Tuning a nanobody against ferrous iron transport protein A

The starting design is a 126-residue nanobody (VHH) modelled on ferrous iron transport protein A from Proteocatella, possibly just one domain of it. All structures and outcomes here are model predictions, not experimental results.

Target: MPLSMAATNNEVTVMDFRGNSSVTRRLNELGLVKGTRIKVIQGSRNGSMLIKVLNSKLVINLSTAHGVIVA

Starting nanobody: EVQLQASGGGLVQAGGSLRLSCAASGRTFLIVLTAWFRQAPGKEREFVTAIVSSDGSTSYTDSVKGRFTISRDNAKNTVYLEMNSLKPEDTAVYYCATTQIFGEGGTGRGGQYDYWGQGTQVTVSS

Modelled complex:
């Protein structure tokens, strides 16, 4: 499912990327790679969501998060 | 795509004020963070200030705290930089930039920004 649809407090794993290569590279540089576990700190709110990756918190636009496929 | 237009620069005497504007167009719903950077002749581009779209929280580089204020007008998709008590060392080309994703410690890094406006010149005479 898209990361944008993950609920608050869920943990999900990155499975694939559906965005263009430049966006995917940006996501990879910030720690989102296939197999990375994500904790959704705050689900969709005001066009963005807050996630925890490794020990970092990231703010991500919902349209961008939609291109991250998680399980 | 997001397009950014920075404007409002000019020549001003030390102690004066200016307001810069960064107007966004295109897919503006992608923007989660907007920042101002500046570059003086012969110097590296440096971070000035940023504002988070979702909650309006701000950060400032130390040299502008108390003198500069960043704000956002959601209806106009425009971010403003109010510059007061201007000093000759504030002379630079000012750039606005935005991103669709950021880490909470990375707002000051230019490489974190996806879209950049053309610069607007600010010149502060003594």
């Amino acid at each position: 499912m898209p990361l944008s649809m993950a609920a608050t407090n869920n943990e999900v794993t990155v499975m694939d990327f559906r965005g263009n290569s430049s966006v995917t590279r940006r996501l990879n540089e910030l720690g989102l790679v296939k197999g990375t576990r994500i904790k959704v700190i705050q689900g969709s709110r005001n066009g963005s969501m807050l996630i925890k990756v490794l020990n970092s918190k990231l703010v991500i636009n919902l349209s961008t998060a939609h291109g991250v496929i998680v399980a | 795509e997001v397009q950014l237009q920075a404007s409002g620069g000019g020549l001003v005497q030390a102690g004066g004020s200016l307001r810069l504007s960064c107007a966004a167009s295109g897919r503006t719903f992608l923007i989660v963070l907007t920042a101002w950077f500046r570059q003086a002749p012969g110097k590296e581009r440096e971070f000035v200030t940023a504002i988070v779209s979702s909650d309006g929280s701000t950060s400032y580089t130390d040299s502008v705290k108390g003198r500069f204020t960043i704000s956002r007008d959601n209806a106009k998709n425009t971010v403003y930089l109010e510059m007061n008590s201007l000093k000759p060392e504030d002379t630079a080309v000012y750039y606005c930039a935005t991103t669709q994703i950021f880490g909470e410690g990375g707002t000051g890094r230019g490489g974190q920004y996806d879209y950049w406006g053309q610069g607007t010149q600010v010149t502060v005479s003594s």

Numbering runs sequentially along each chain, without an antibody scheme. CDR3 lies along a target strand, with Q100, F102 and E104 making backbone hydrogen bonds to the target's N61, V59 and K57. Binder I101 packs against target R26, L30 and I60. The target's R26, on a helix, forms a salt bridge with binder D114 and hydrogen bonds with T99 and the backbones of I101 and Q112. From CDR1, F29 and V32 rest near target N61.

Each candidate adds mutations to the template, the best design so far. Mutations always refer to the nanobody.

Candidate 1. Swapped into the template, I101L and Y113F impair predicted binding. I101 sits against target R26, L30 and I60, while Y113 only grazes R26. The model cannot place the variant reliably. Leucine's different branching may fit the hydrophobic patch less well, but the two CDR3 mutations cannot be separated. Both are dropped.

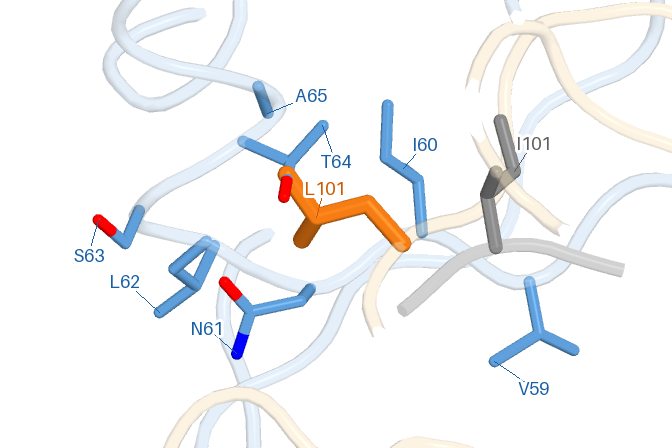
I101L near target I60 and N61, overlaid on the earlier pose, with the old side chain gray, the new one orange and target residues blue. The close-ups each come from a single predicted structure, whose polar contacts are dashed; the text follows the consensus of the predictions, so the two can differ.

Candidate 2. The set F29I, V32I and Y113A underperforms the template in the prediction. In CDR1, F29 packs against target S63 and hydrogen-bonds to N61 through its backbone, and V32 touches N61. The set removes two aromatic rings and leaves no dependable pose, so the cause is unclear. The template stays.

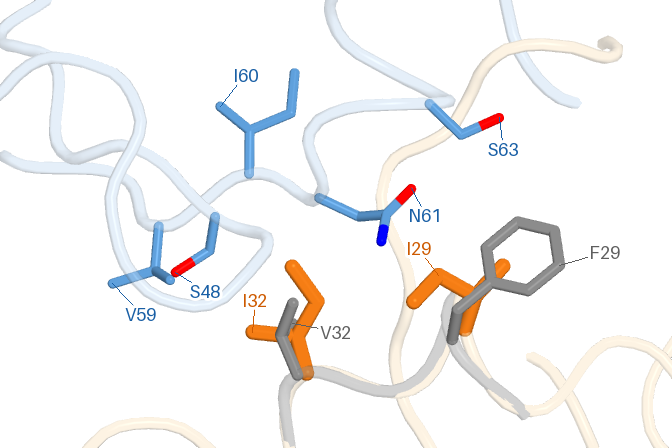
V32I and F29I overlaid on the earlier pose, near target V59, N61 and S63.

Candidate 3. Next to the template, the G105R and Q112E variant is predicted to bind worse. G105 has no steady contact, and Q112 bonds to target R26 through its backbone. The variant's placement is uncertain. An arginine might restrict the loop or be repelled by the target's basic residues, but neither mutation is tested alone. Neither is kept.

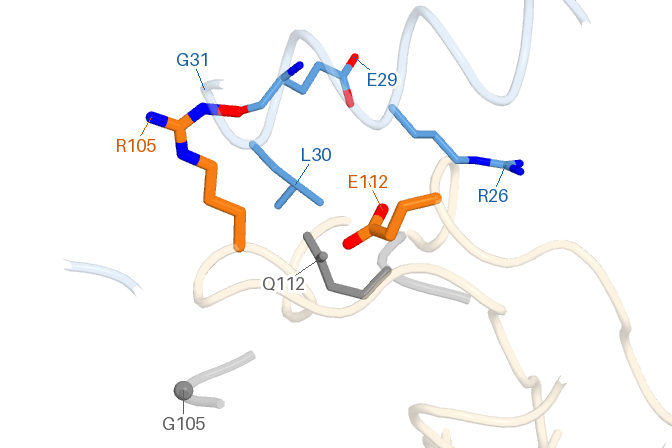
Q112E and G105R, with target R26, E29 and L30.

Candidate 4. V32I, F102L and G111L make a poorer predicted binder. In the template, V32 touches target N61, F102 lies on V59, and G111 brushes R26. No clear pose emerges. Losing the ring over V59 or crowding the loop at 111 could be responsible, and the set is discarded.

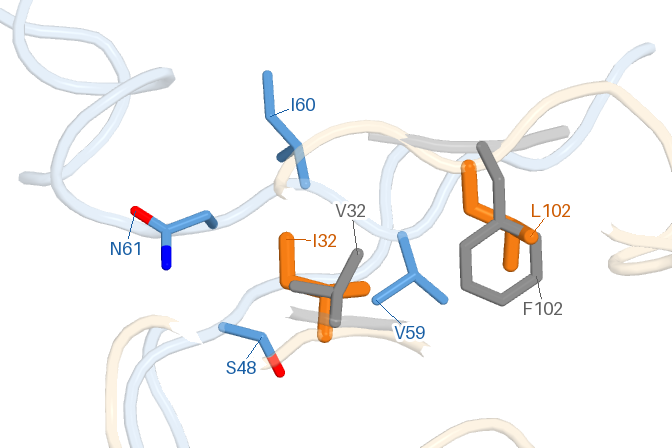
V32I and F102L beside target V59, I60 and N61.

Candidate 5. F102Y, G111N and D114V together are a probable improvement. Y102 keeps the backbone bond and packing on target V59, and N111 gains a backbone hydrogen bond to target R26. V114 gives up the salt bridge and hardly meets R26. Elsewhere, binder I101 loses its bond to R26 and E104 gains packing on target L50. The original salt bridge thus appears dispensable in this combination, which becomes the template.

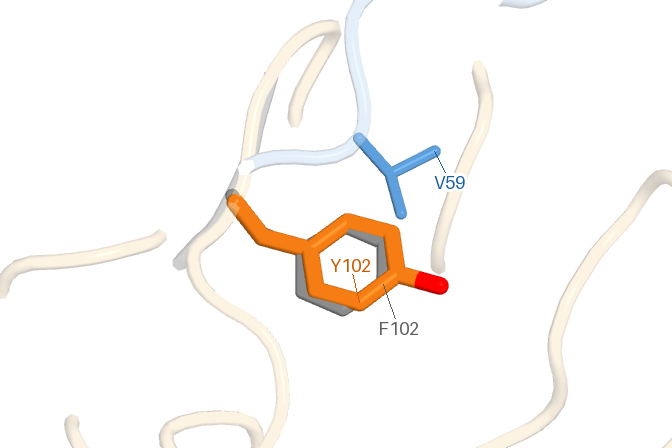
F102Y against target V59.

Candidate 6. The reversion Y102F is expected to leave the nanobody less able to bind. Both rings pack on target V59 and keep the same backbone bond, so the contacts do not explain the difference. This single mutation does suggest that tyrosine contributes to the previous gain. Y102 stays.

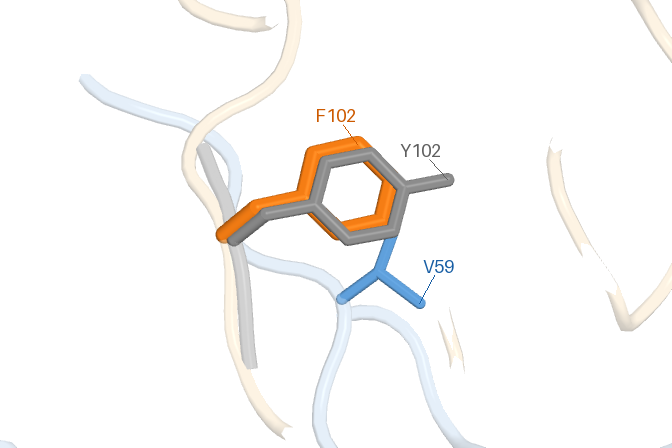
Y102F against target V59.

Candidate 7. Introduced into the template, I101N sharply impairs predicted binding. Isoleucine packs against target L30 and I60, linking a helix to the strand, whereas the asparagine variant finds no settled position. A polar amide is probably a poor partner for these hydrocarbon side chains. I101 is retained.

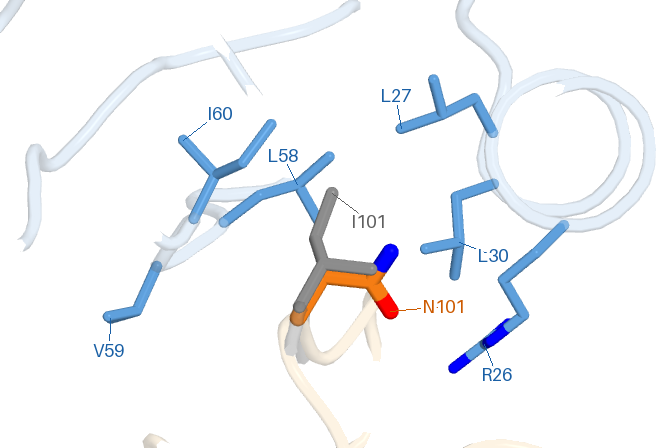
I101N overlaid on the earlier pose, among target L27, L30, L58 and I60.

Candidate 8. Q100N falls short of the template in the model. Q100 pairs its backbone with target N61 and rests its side chain on T64. Asparagine keeps the amide but is one carbon shorter, and its pose is unreliable. The position may need the extra length to reach T64, so glutamine remains.

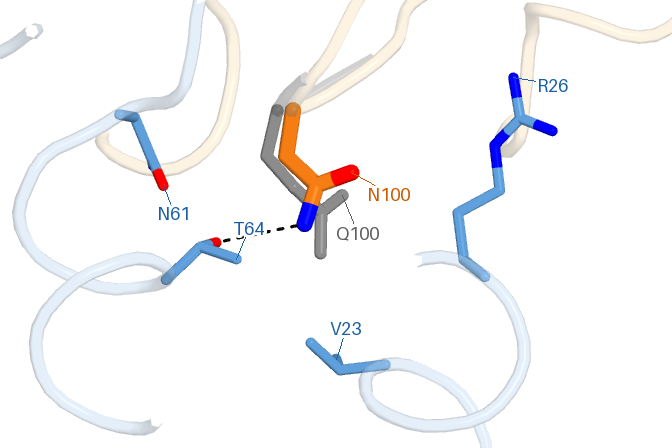
Q100N near target R26, N61 and T64.

Candidate 9. Compared with the template, the G103I and N111Q variant is predicted to bind far worse. G103 skims target K57 and L58, and N111 bonds to R26 through its backbone. With no trustworthy new pose, one can only suspect that a bulky, branched residue at 103 disturbs the strand pairing. N111Q may share the blame, and both are dropped.

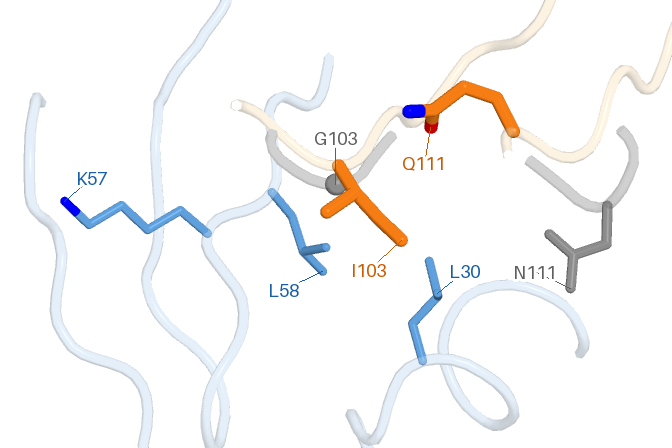
G103I and N111Q, with target L30, K57 and L58.

Candidate 10. V32N makes a roughly equivalent binder in the prediction. Asparagine packs on target N61 as valine does. Binder E1 gains a hydrogen bond to target S22, binder L30 meets target V23, and I101 meets target L27. Meanwhile, binder Q100 loses its backbone bond to N61 and its packing on T64. These shifts may cancel out, and the template is unchanged.

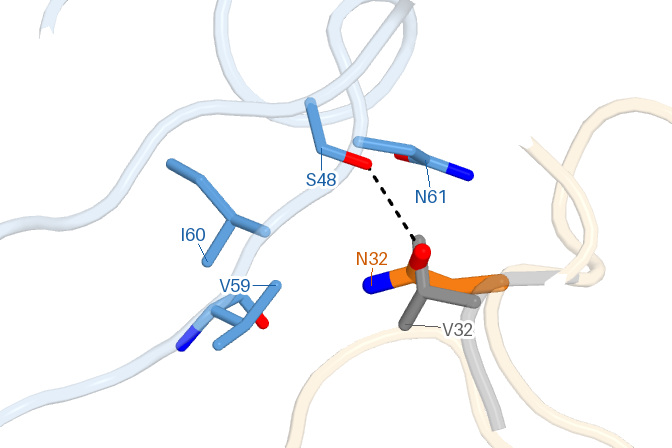
V32N beside target V59, I60 and N61.

Candidate 11. L30F, in CDR1, is a probable impairment. The binder's leucine only lightly touches target N61, S63 and T64, and the phenylalanine variant cannot be positioned with confidence. A rigid ring may be too large for this polar edge of the site. Leucine stays.

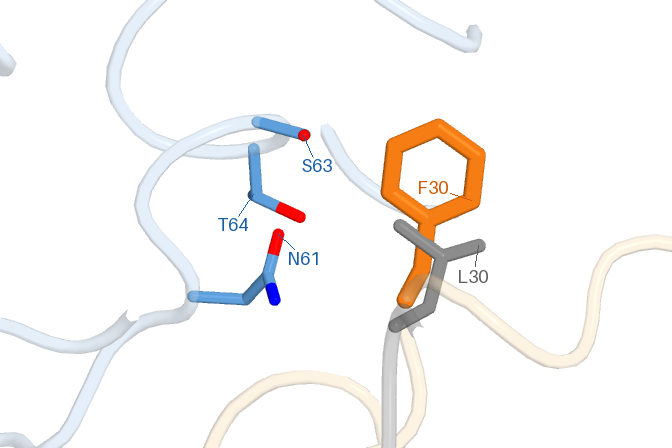
Binder L30F near target N61, S63 and T64.

Candidate 12. Y102N with N111E is expected to leave the nanobody far less able to bind. The pair removes the ring lying on target V59 and puts a charge at a position whose backbone bonds to R26. The model offers no firm pose. Lost packing on V59 is a plausible cause, though not an isolated one, and the pair is rejected.

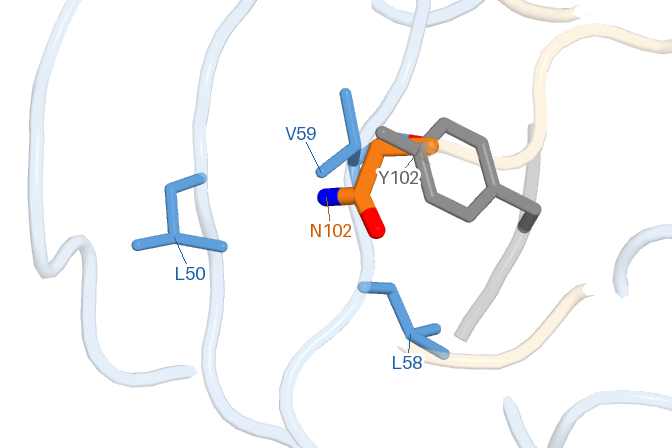
Y102N overlaid on the earlier pose, near target L50, L58 and V59.

Candidate 13. Added to the template, V32I and Q100E boost predicted binding. Where valine touches only target N61, I32 also reaches V59 and I60. E100 keeps the backbone bond to N61 and hydrogen-bonds to T64 in place of packing on it, while binder E104 loses its contact with target L50. Glutamate preserves glutamine's length and is a strong hydrogen-bond acceptor. Either mutation could drive the gain, and both carry forward. V32I also appears in candidates 2 and 4, a reminder that a losing set does not condemn each member.

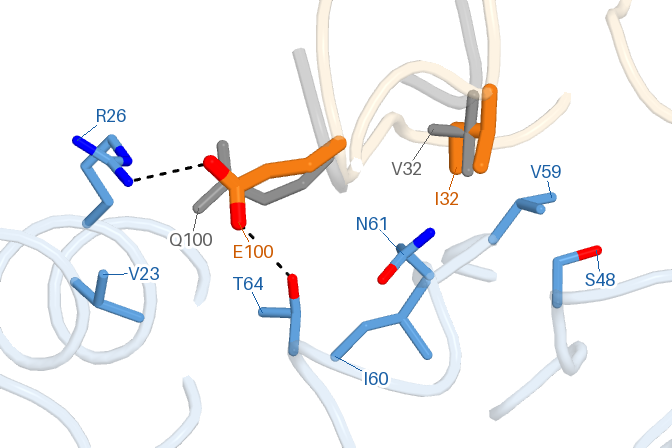
Q100E and V32I, with target V59, I60, N61 and T64.

Candidate 14. E104D ranks below the template in predicted binding. Both acids make a backbone bond to target K57 and pack against it, so the contacts give no explanation. Glutamate may simply lie more comfortably along the long lysine side chain. E104 is kept.

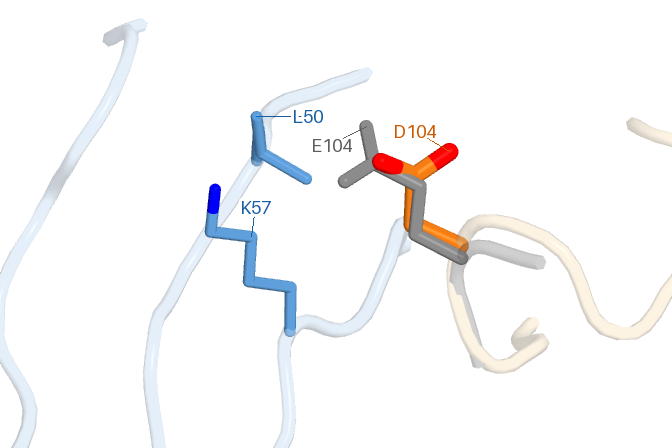
E104D beside target L50 and K57.

Candidate 15. Set against the template, the Y102W and E104W variant binds far worse in the model. Both positions pair with the target strand, at V59 and K57, and the variant has no convincing pose. Two large indole rings on the same face of the strand may crowd each other, and the negative charge near K57 is also gone. Neither is adopted.

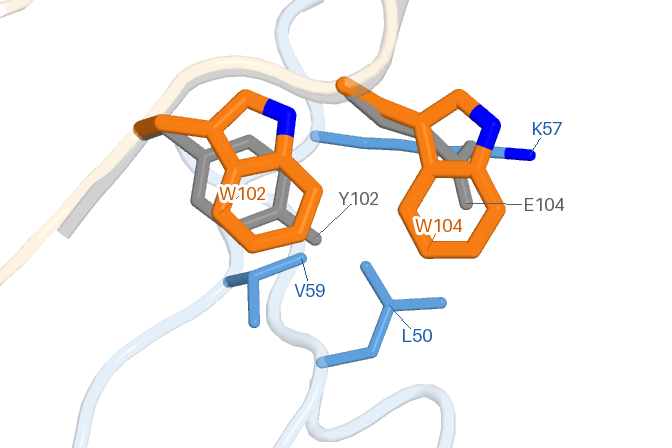
E104W and Y102W, with target L50, K57 and V59.

Candidate 16. G103D makes a better predicted binder. Glycine scarcely contacts target K57 and L58, but aspartate hydrogen-bonds to S56 and packs on L58. Binder E1 also gains a hydrogen bond to target N20. Unlike the isoleucine in candidate 9, this short polar side chain can accept a hydrogen bond, which may explain why it fits. D103 joins the template.

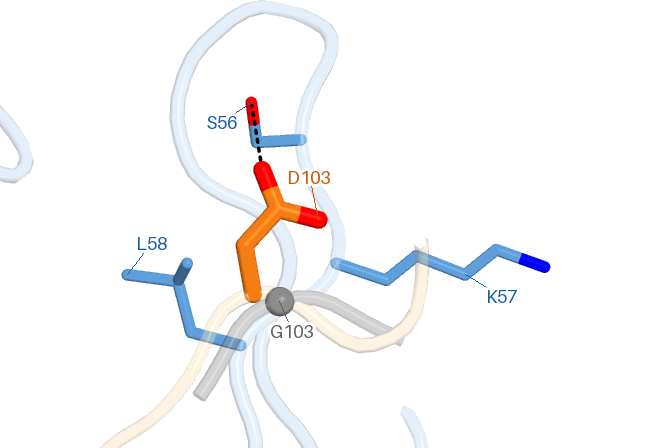
G103D beside target S56, K57 and L58.

Candidate 17. Q112E with V114M is a probable large improvement. Position 112 exchanges a backbone hydrogen bond to target R26 for a salt bridge. V114 by now packs on R26, and the longer methionine reaches target V23 as well. The arginine thus gets both a countercharge and a nonpolar neighbor, although their separate contributions are unknown. Q112E fares worse in candidate 3, with G105R and a different template, so context seems to matter. Both mutations are kept.

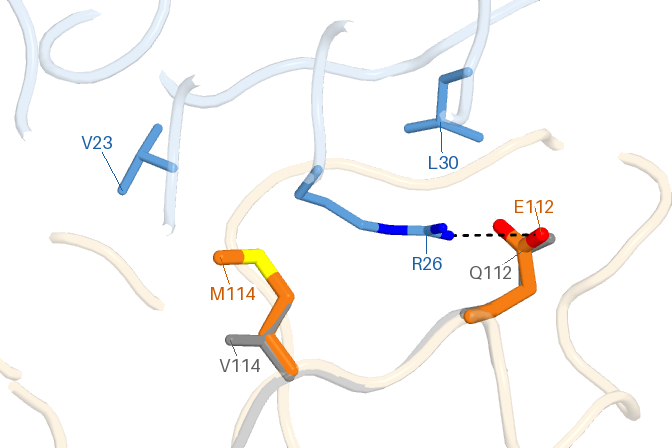
V114M and Q112E, with target V23, R26 and L30.

Candidate 17 is the best design overall, with a confidently modelled interface and far better predicted binding than the start. It carries V32I, Q100E, F102Y, G103D, G111N, Q112E and D114M.

Final nanobody: EVQLQASGGGLVQAGGSLRLSCAASGRTFLIILTAWFRQAPGKEREFVTAIVSSDGSTSYTDSVKGRFTISRDNAKNTVYLEMNSLKPEDTAVYYCATTEIYDEGGTGRGNEYMYWGQGTQVTVSS

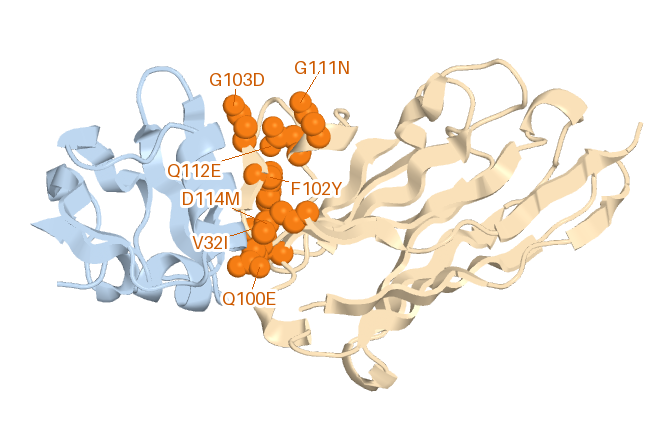
The final complex, with the target pale blue, the nanobody pale orange and side chains that differ from the start as orange spheres.

For this target, the predictions favor a CDR3 that pairs its backbone with target N61, V59 and K57 through binder positions 100, 102 and 104. Along that stretch they favor a long polar side chain at 100 to reach target T64, isoleucine at 101 against target L30 and I60, tyrosine at 102 over V59, aspartate at 103 for S56, and glutamate at 104. Around target R26, the preferred combination is a backbone bond from N111, a salt bridge from E112 and a methionine at 114 that also covers V23. In CDR1, F29 and I32 support the contact around target N61.

The predictions disfavor asparagine at 101, shorter side chains at 100 and 104, and phenylalanine at binder position 30 or in place of Y102. Leucine, asparagine or tryptophan at 102, isoleucine at 103 and tryptophan at 104 also look unpromising, though they are seen only alongside other mutations.